# Minibinder edits against the Thoeris protein ThsB

The target was the Thoeris protein ThsB TIR-like domain-containing protein from Halobacteria.

Target sequence: MSFNSRSSSNRRSEYRLFISHSWEYSDEYNRMVELLRDYPNFSFRNYSVPKVDEIDADTEEELEQALREDQIKPATVVIILGGMYVAHSKWIKKETILAEIESKPILGVTPRGNEQMPNFVEDHADQIVGWQGKSVVEGIRDLAD

Starting binder sequence: MKLSKEEIEKLIKKLERLMVIVILNDDPDEYVENKKILKEIYDILKDVGAVDEKYIKLLSLIFDDD

Computed backbone of the complex, before any changes:
Amino acid sequence: MSFNSRSSSNRRSEYRLFISHSWEYSDEYNRMVELLRDYPNFSFRNYSVPKVDEIDADTEEELEQALREDQIKPATVVIILGGMYVAHSKWIKKETILAEIESKPILGVTPRGNEQMPNFVEDHADQIVGWQGKSVVEGIRDLAD
Amino acid sequence: MKLSKEEIEKLIKKLERLMVIVILNDDPDEYVENKKILKEIYDILKDVGAVDEKYIKLLSLIFDDD
């Protein structure tokens, strides 16, 4: 995989993001990535997808360490999608706990529609936003600073 | 009690690992013992001023009976 990174000169630096997901891709994860990719004047690097051929974890502890060291630690903001919590709560909890341990700011995104934000995500997020590009990007910028 | 920087770092890593195990209930047969060990490590680290407030929030998930 080719490595692309950029330094800004007159713009905010490239944001390094971890966006919550299960080990399977979901529609909400993909929609969030597209929302951020389509937002003008916003540059980010996505740390949410591990290099599959580089993960050599024989135990849950090794997988957790790889998640922590290779995906969460390099991120400047961790994004937790509240809509995924109901079906994937254990993994989403792990990602959230590791972000807290790594002292990463957590942006919580409310579930789409009328679903209530899960209490766990609400209790751990540093800021909560709705599912709109401006709100998410502003939240990322506020937490990264 | 005086701990070296290396000893403090080792205890912090063990605390962090145990918090994940206990919060997720990944080792249910050892839940009570892991909570006991976790509390002991936390108390040692607190006494030497090596506890961040983030750990207090995470520990409330384990020991809060709210």
């Amino acid at each position: 995989m080719s490595f692309n990174s950029r330094s800004s000169s007159n713009r905010r630096s490239e944001y390094r993001l971890f966006i919550s997901h299960s080990w399977e891709y979901s529609d909400e994860y993909n929609r969030m990535v597209e929302l951020l990719r389509d937002y003008p004047n916003f540059s980010f690097r996505n740390y949410s997808v591990p290099k599959v051929d580089e993960i050599d974890a024989d135990t849950e502890e090794e997988l957790e360490q790889a998640l922590r060291e290779d995906q969460i630690k390099p991120a400047t903001v961790v994004i937790i999608l509240g809509g995924m919590y109901v079906a994937h709560s254990k993994w989403i909890k792990k990602e959230t706990i590791l972000a807290e341990i790594e002292s990463k700011p957590i942006l919580g995104v409310t579930p789409r529609g009328n679903e209530q934000m899960p209490n766990f995500v609400e209790d751990h997020a540093d800021q909560i936003v709705g599912w709109q590009g401006k709100s998410v990007v502003e939240g990322i910028r506020d937490l990264a600073d | 009690m005086k701990l070296s920087k290396e000893e403090i770092e080792k205890l912090i890593k063990k605390l962090e690992r145990l918090m994940v195990i206990v919060i997720l209930n990944d080792d249910p047969d050892e839940y009570v013992e892991n909570k006991k060990i976790l509390k002991e490590i936390y108390d040692i680290l607190k006494d030497v001023g090596a506890v961040d407030e983030k750990y207090i929030k995470l520990l409330s998930l384990i020991f809060d009976d709210d």

Every structure and every effect on binding described here came from computation, and none was measured.

## Helix 1, the adjoining loop and helix 3

The mutant D26A/K57Y/L58M/L61N was predicted to bind far worse than the starting binder, which remained the working design. Binder Asp26, in the loop after helix 1, had formed a salt bridge with target Lys90. On binder helix 3, Lys57 had paired with target Glu100, Leu58 had rested against target Ile97 and Glu100, and Leu61 against target His124. The mutant could not be placed reliably on the target. Removing these charges and making position 61 polar may both have contributed.

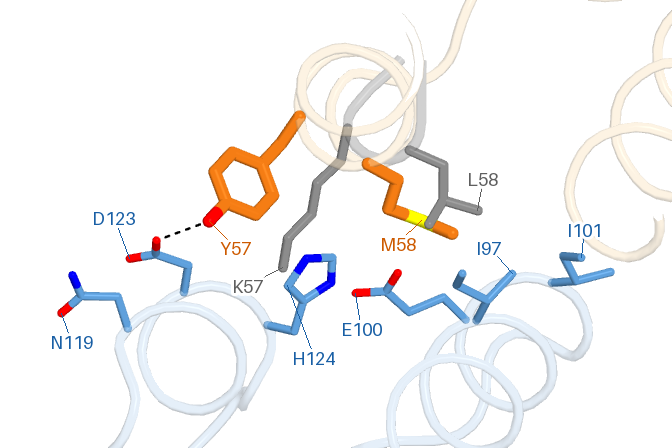
L58M and K57Y are shown near target Ile97, Glu100 and His124, with old side chains in gray, new ones in orange and target residues in blue. In every panel, a dashed line is a polar contact in that particular model; only those that persist from model to model count as bonds in the text.

V20T/I23P, on binder helix 1, gave a large predicted loss. Binder Val20 had grazed target Glu64, Ile97, Leu98 and Ile101, while binder Ile23 had leaned on target Ile97. No dependable complex was obtained. Proline lacks the backbone NH that a helix needs for hydrogen bonding, and threonine brought a hydroxyl to a largely nonpolar patch, so either could have been responsible.

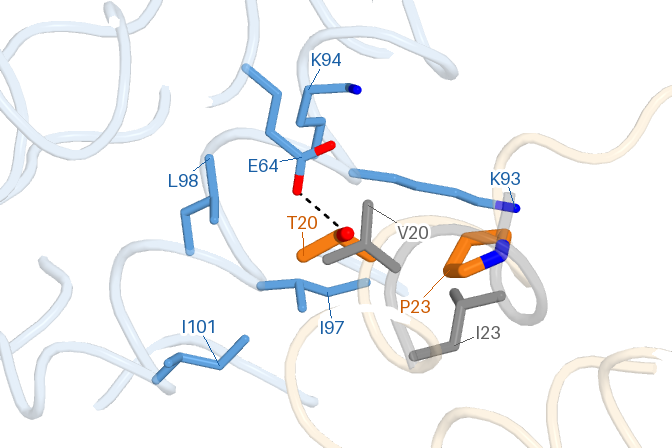
V20T and I23P are shown with target Glu64, Ile97, Leu98 and Ile101.

E16D/V20Y/L24F/K57L was expected to reduce affinity sharply. In the working design, Glu16 formed a salt bridge with target Arg68 and touched target Ile101, and Leu24 lay against target Lys90, Lys93, Lys94 and Ile97. The mutant's binding mode was uncertain. Aromatic rings at binder positions 20 and 24 may have crowded the target helix, and Leu57 could not have kept the charge pairing with target Glu100.

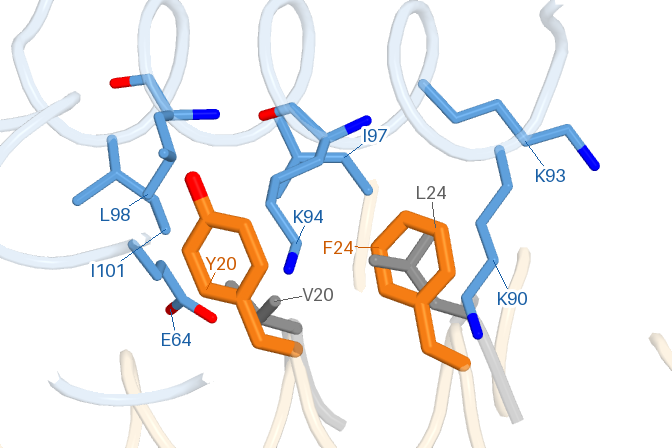
L24F and V20Y, laid onto the earlier design's pose, are shown with target Lys90, Lys93, Lys94 and Ile97.

L24A/D26E was predicted to bind far better, and this mutant became the working design. Binder Ala24 kept only the contact with target Lys94. Binder Glu26 formed its salt bridge with target Lys94 instead of Lys90, although it lay near the like charges of target Glu60 and Glu64. Elsewhere, binder Val20 met target Lys94 and binder Ile23 reached target Phe120, while binder Arg17 came near the positive charge of target Lys94. The smaller residue at position 24 may have let helix 1 settle more closely, but its effect was not separated from that of the longer acid.

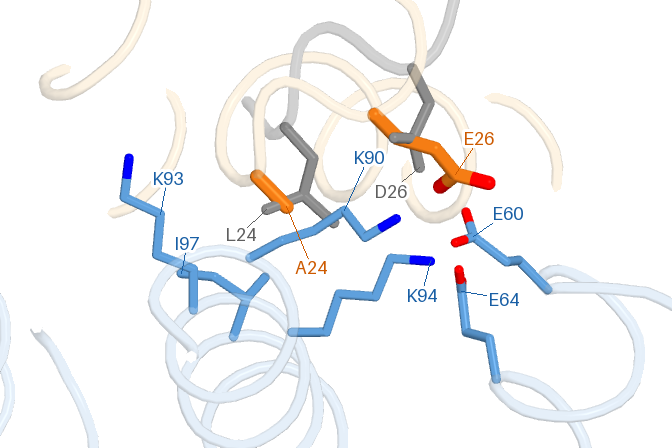
D26E and L24A are shown with target Glu60, Glu64, Lys90 and Lys94.

A large predicted loss followed A24R/K57Y, which was not kept. With no trustworthy pose, the explanation rested on the old contacts. Arginine replaced the binder alanine that touched target Lys94, putting a long cation beside a cluster of lysines. Tyrosine at binder position 57 also removed the charge that had paired with target Glu100.

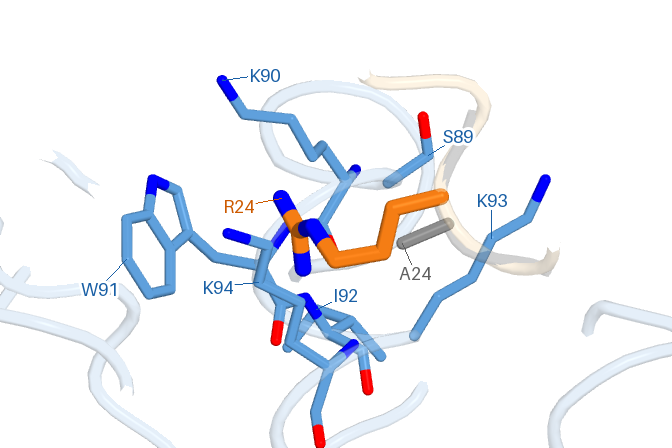
A24R, laid onto the earlier design's pose, is shown with target Lys90, Lys93 and Lys94.

## The surface around target Ile97 and Ile101

V51L/L58I was expected to enhance affinity and was carried forward. Neither residue at binder loop position 51 made lasting contact with the target. On helix 3, binder Ile58 lay against target Glu100 and Ile101, whereas leucine had touched Ile97 and Glu100. Binder Val20 gained contact with target Leu98, and binder Ile23 with target Lys93. The like-charge approaches of binder Arg17 and Glu26 disappeared. A small resettling of the interface around the branched isoleucine could explain the gain, though an indirect effect of Leu51 was possible.

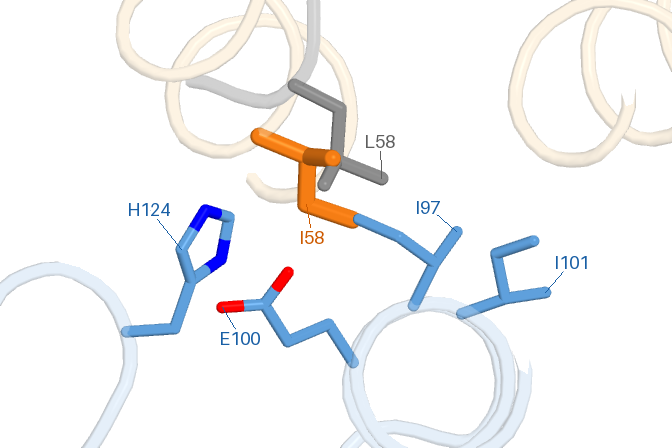
L58I is shown with target Ile97, Glu100 and Ile101.

The mutant I23L/I58Q/L61F/I62R was predicted to bind much worse than the working design, and no reliable complex emerged. Binder Ile23 had contacted target Lys93, Ile97 and Phe120. On binder helix 3, Ile58 had covered target Glu100 and Ile101, Leu61 had met target His124, and Ile62 had brushed target Ile97. Glutamine and arginine probably suited this nonpolar face poorly, although the accompanying changes of shape could also have mattered.

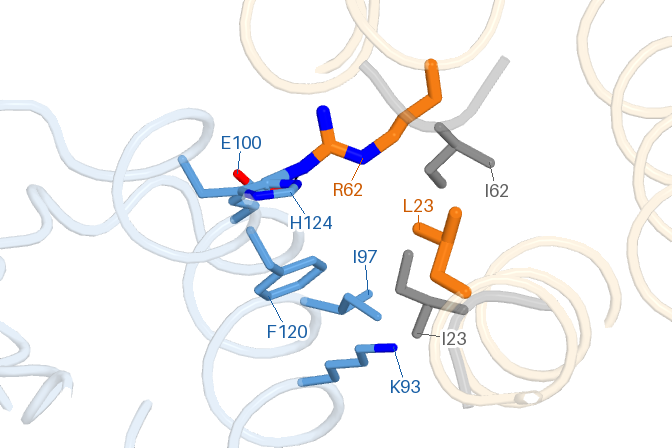
I23L and I62R are shown with target Lys93, Ile97 and Phe120.

I23M/E26Q also produced a large predicted loss. Binder Met23 touched target Lys93, Ile97 and Phe120, as isoleucine had. Binder Gln26 rested against target Lys90, which glutamate had by then only skimmed. These contacts did not explain the result, though losing a negative charge near the target's lysines might have played a part.

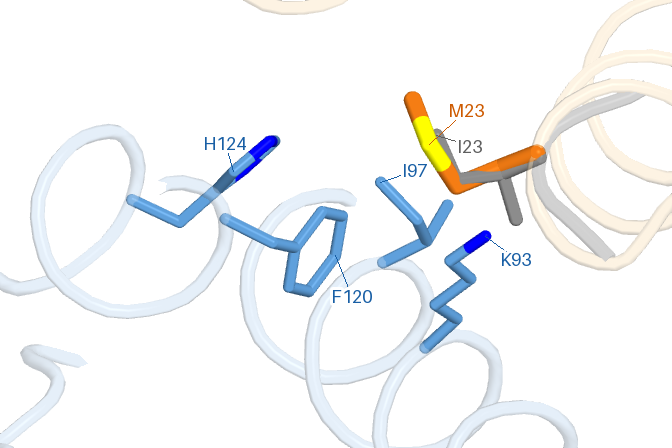
I23M is shown with target Lys93, Ile97 and Phe120.

E16D/S60Y was expected to reduce affinity greatly, and its placement on the target was unresolved. Aspartate shortened the binder side chain that reached target Arg68 and Ile101, while preserving its charge. Tyrosine added bulk at binder position 60 on helix 3, where serine had had no consistent target partner. The pair did not reveal which edit mattered.

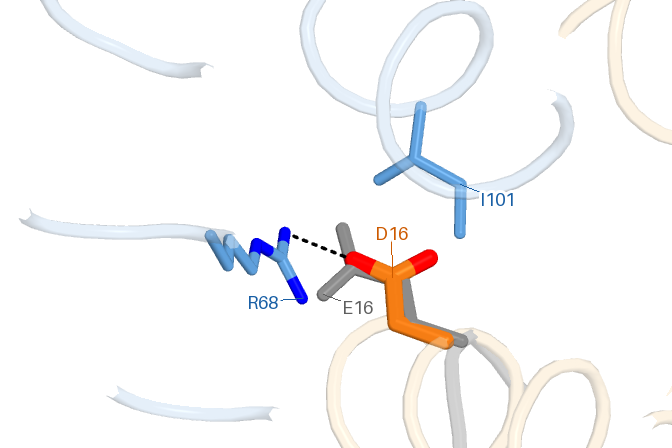
E16D is shown with target Arg68 and Ile101.

For A24N/K54Y, the prediction was much worse binding, again without a credible pose. Binder Lys54, on helix 3, had hydrogen bonded to the backbone of target Ile101 and to target Ser103, an arrangement that a rigid tyrosine was unlikely to reproduce. Asparagine also placed a larger, polar group where binder Ala24 had fitted against target Lys94.

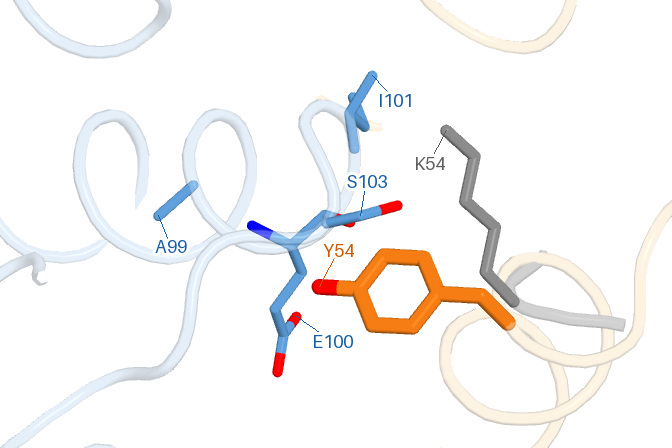
K54Y, laid onto the earlier design's pose, is shown with target Ile101 and Ser103.

R17S/M19F, on helix 1, led to a large predicted loss. Binder Arg17 had lain against target Glu61 and formed a salt bridge with target Glu64, whereas serine engaged neither. Binder Met19 had contacted target Ile97 and Ile101, but phenylalanine only grazed Ile97. The ring seemed to fit this patch less well than a flexible aliphatic chain, although its share of the loss was not isolated.

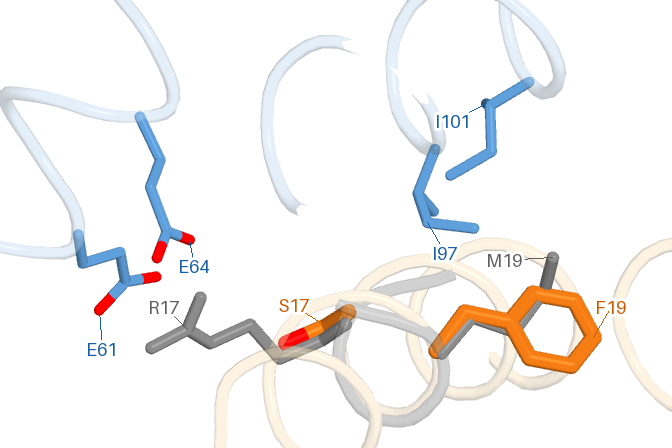
M19F and R17S are shown with target Glu61, Glu64, Ile97 and Ile101.

A24I/I62F was predicted to bind worse, so the working design stood. Binder Ile24 reached target Lys90 as well as Lys94, and binder Phe62 pressed on target Ile97 more fully than isoleucine had. However, the salt bridge between binder Arg17 and target Glu64 was lost. The added bulk may have shifted the binder enough to outweigh the extra contact.

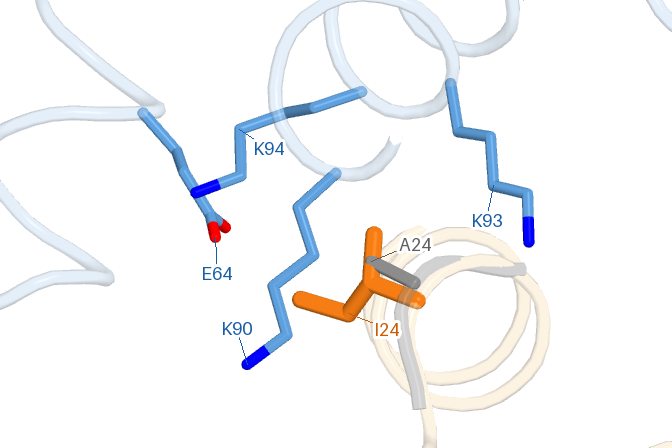
A24I is shown with target Glu64, Lys90 and Lys94.

## The binder's tail and the face of helix 1

D64K/D65E, in the binder's C-terminal tail, gave a predicted gain, and the mutant became the working design. Binder Asp64 had had no regular partner, and binder Asp65 had sat near the like charge of target Asp123. After the edits, binder Lys64 formed a salt bridge with that aspartate and binder Glu65 stayed clear of the target. Binder Ile62 also settled against target Ile97. Exchanging repulsion for attraction was a plausible basis for the gain.

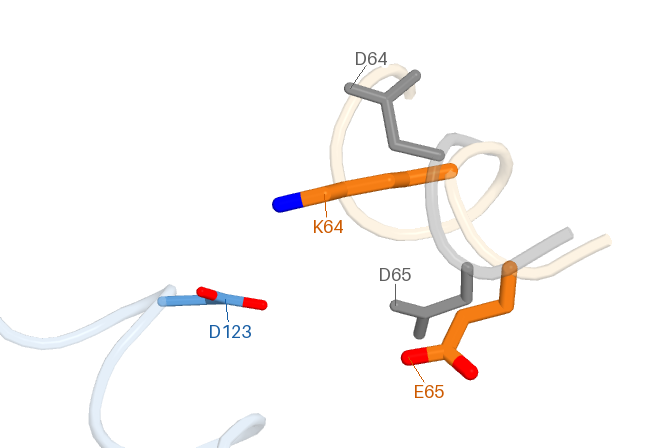
D64K and D65E are shown with target Asp123.

E16D/M19L/I23A/L59T was expected to enhance affinity and was adopted in turn. Binder Asp16 preserved the salt bridge with target Arg68 and the contact with target Ile101, so aspartate alone was unlikely to explain the earlier losses in which it appeared. Binder Leu19 touched target Ile101, as methionine had. Binder Ala23 kept target Ile97 but gave up Lys93 and Phe120, and position 59 on helix 3 remained without a target partner. Binder Val20 gained contact with target Ile97, and binder Lys54 rested against target Ile101. The smaller residue at position 23 may have allowed a closer fit, but no single edit could be credited.

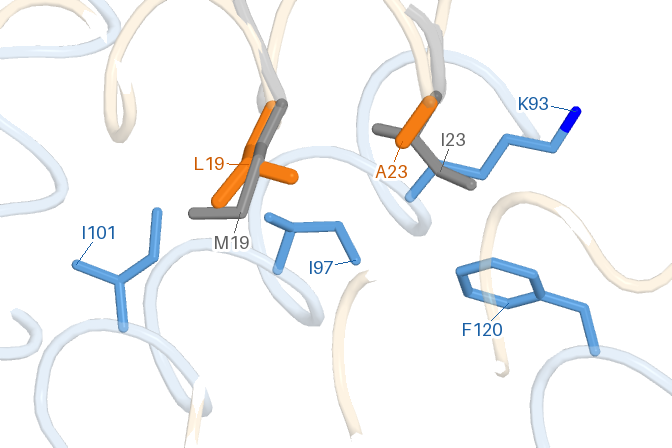
I23A and M19L are shown with target Lys93, Ile97, Ile101 and Phe120.

## Outlying positions and charged side chains

The mutant K14R/L38A was predicted to bind worse and was set aside. Neither binder position, on helices 1 and 2 respectively, contacted the target consistently before or after. Even so, binder Leu19 lost contact with target Ile101, and binder Glu26 regained its salt bridge with target Lys94 along with its proximity to target Glu60 and Glu64. The effect was presumably indirect, perhaps through altered packing among the binder's own helices.

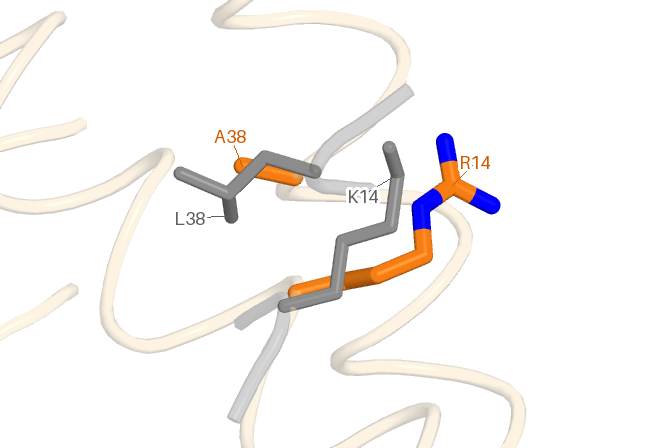
K14R and L38A are shown, with no target residue close enough to be drawn.

I12T/R17E left predicted affinity essentially unchanged, and the working design was retained. Binder position 12, on helix 1, made no persistent target contact with either side chain. Binder Arg17 had formed salt bridges with target Glu61 and Glu64, and glutamate abandoned them. Those bridges therefore appeared to contribute little here, perhaps because water competed for the charges. This also suggested that Phe19 had mattered in the loss predicted for R17S/M19F, although that mutant had a different background.

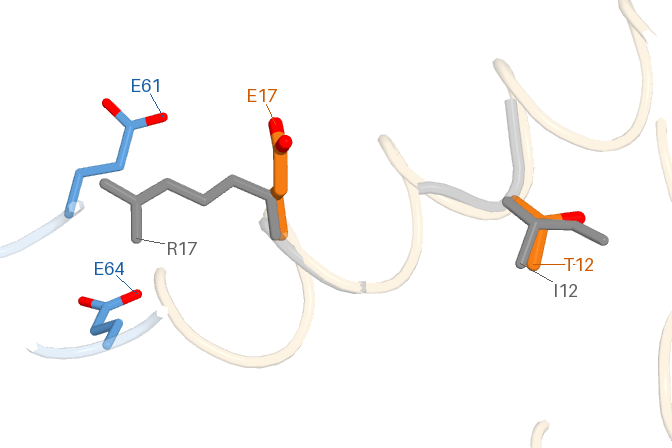
R17E and I12T are shown with target Glu61 and Glu64.

K54E/L61D was expected to reduce affinity severely and yielded no convincing complex. Binder Lys54 had lain against target Ile101 and donated a hydrogen bond to its backbone, which glutamate would not normally do. Binder Leu61 had rested on target Asp123 and His124. Aspartate there would have removed nonpolar contact and set one acid beside another.

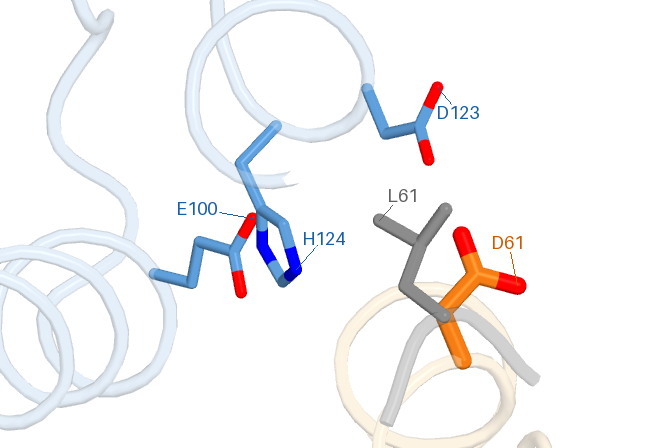
L61D, laid onto the earlier design's pose, is shown with target Glu100, Asp123 and His124.

## The interface as a whole

The best design overall carried E16D/M19L/I23A/L24A/D26E/V51L/L58I/L59T/D64K/D65E. It was predicted to bind far better than the starting binder, with a confidently modelled interface.

Its sequence was: MKLSKEEIEKLIKKLDRLLVIVAANEDPDEYVENKKILKEIYDILKDVGALDEKYIKITSLIFKED

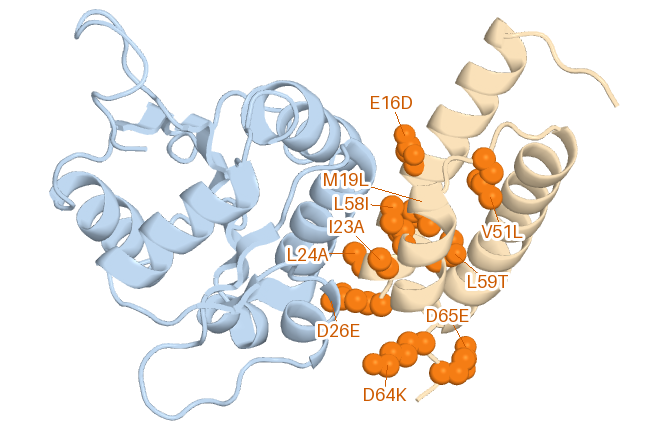
The whole final complex is shown with the target in pale blue, the binder in pale orange and the side chains that differ from the start as orange spheres.

The predictions favored a compact aliphatic surface over target Ile97, Leu98 and Ile101, supplied by binder Leu19, Val20, Ile58 and Ile62, with binder Leu61 against target Asp123 and His124. They favored alanine at binder position 23, facing target Ile97, and at position 24, facing target Lys90 and Lys94. Around this core, they favored an acid at binder position 16 for target Arg68, lysine at position 54 for the backbone of target Ile101, and lysine at position 64 for target Asp123. Binder Arg17 paired with target Glu61 and Glu64 but appeared replaceable.

Because every mutant combined edits, the features to avoid were inferred from groups. Predicted losses accompanied aromatic residues at binder positions 19 and 20, proline in helix 1, residues larger than alanine at position 24, and replacement of Lys54 or Lys57. The predictions likewise disfavored polar or charged residues on the nonpolar face of helix 3, and binder acids next to target Asp123.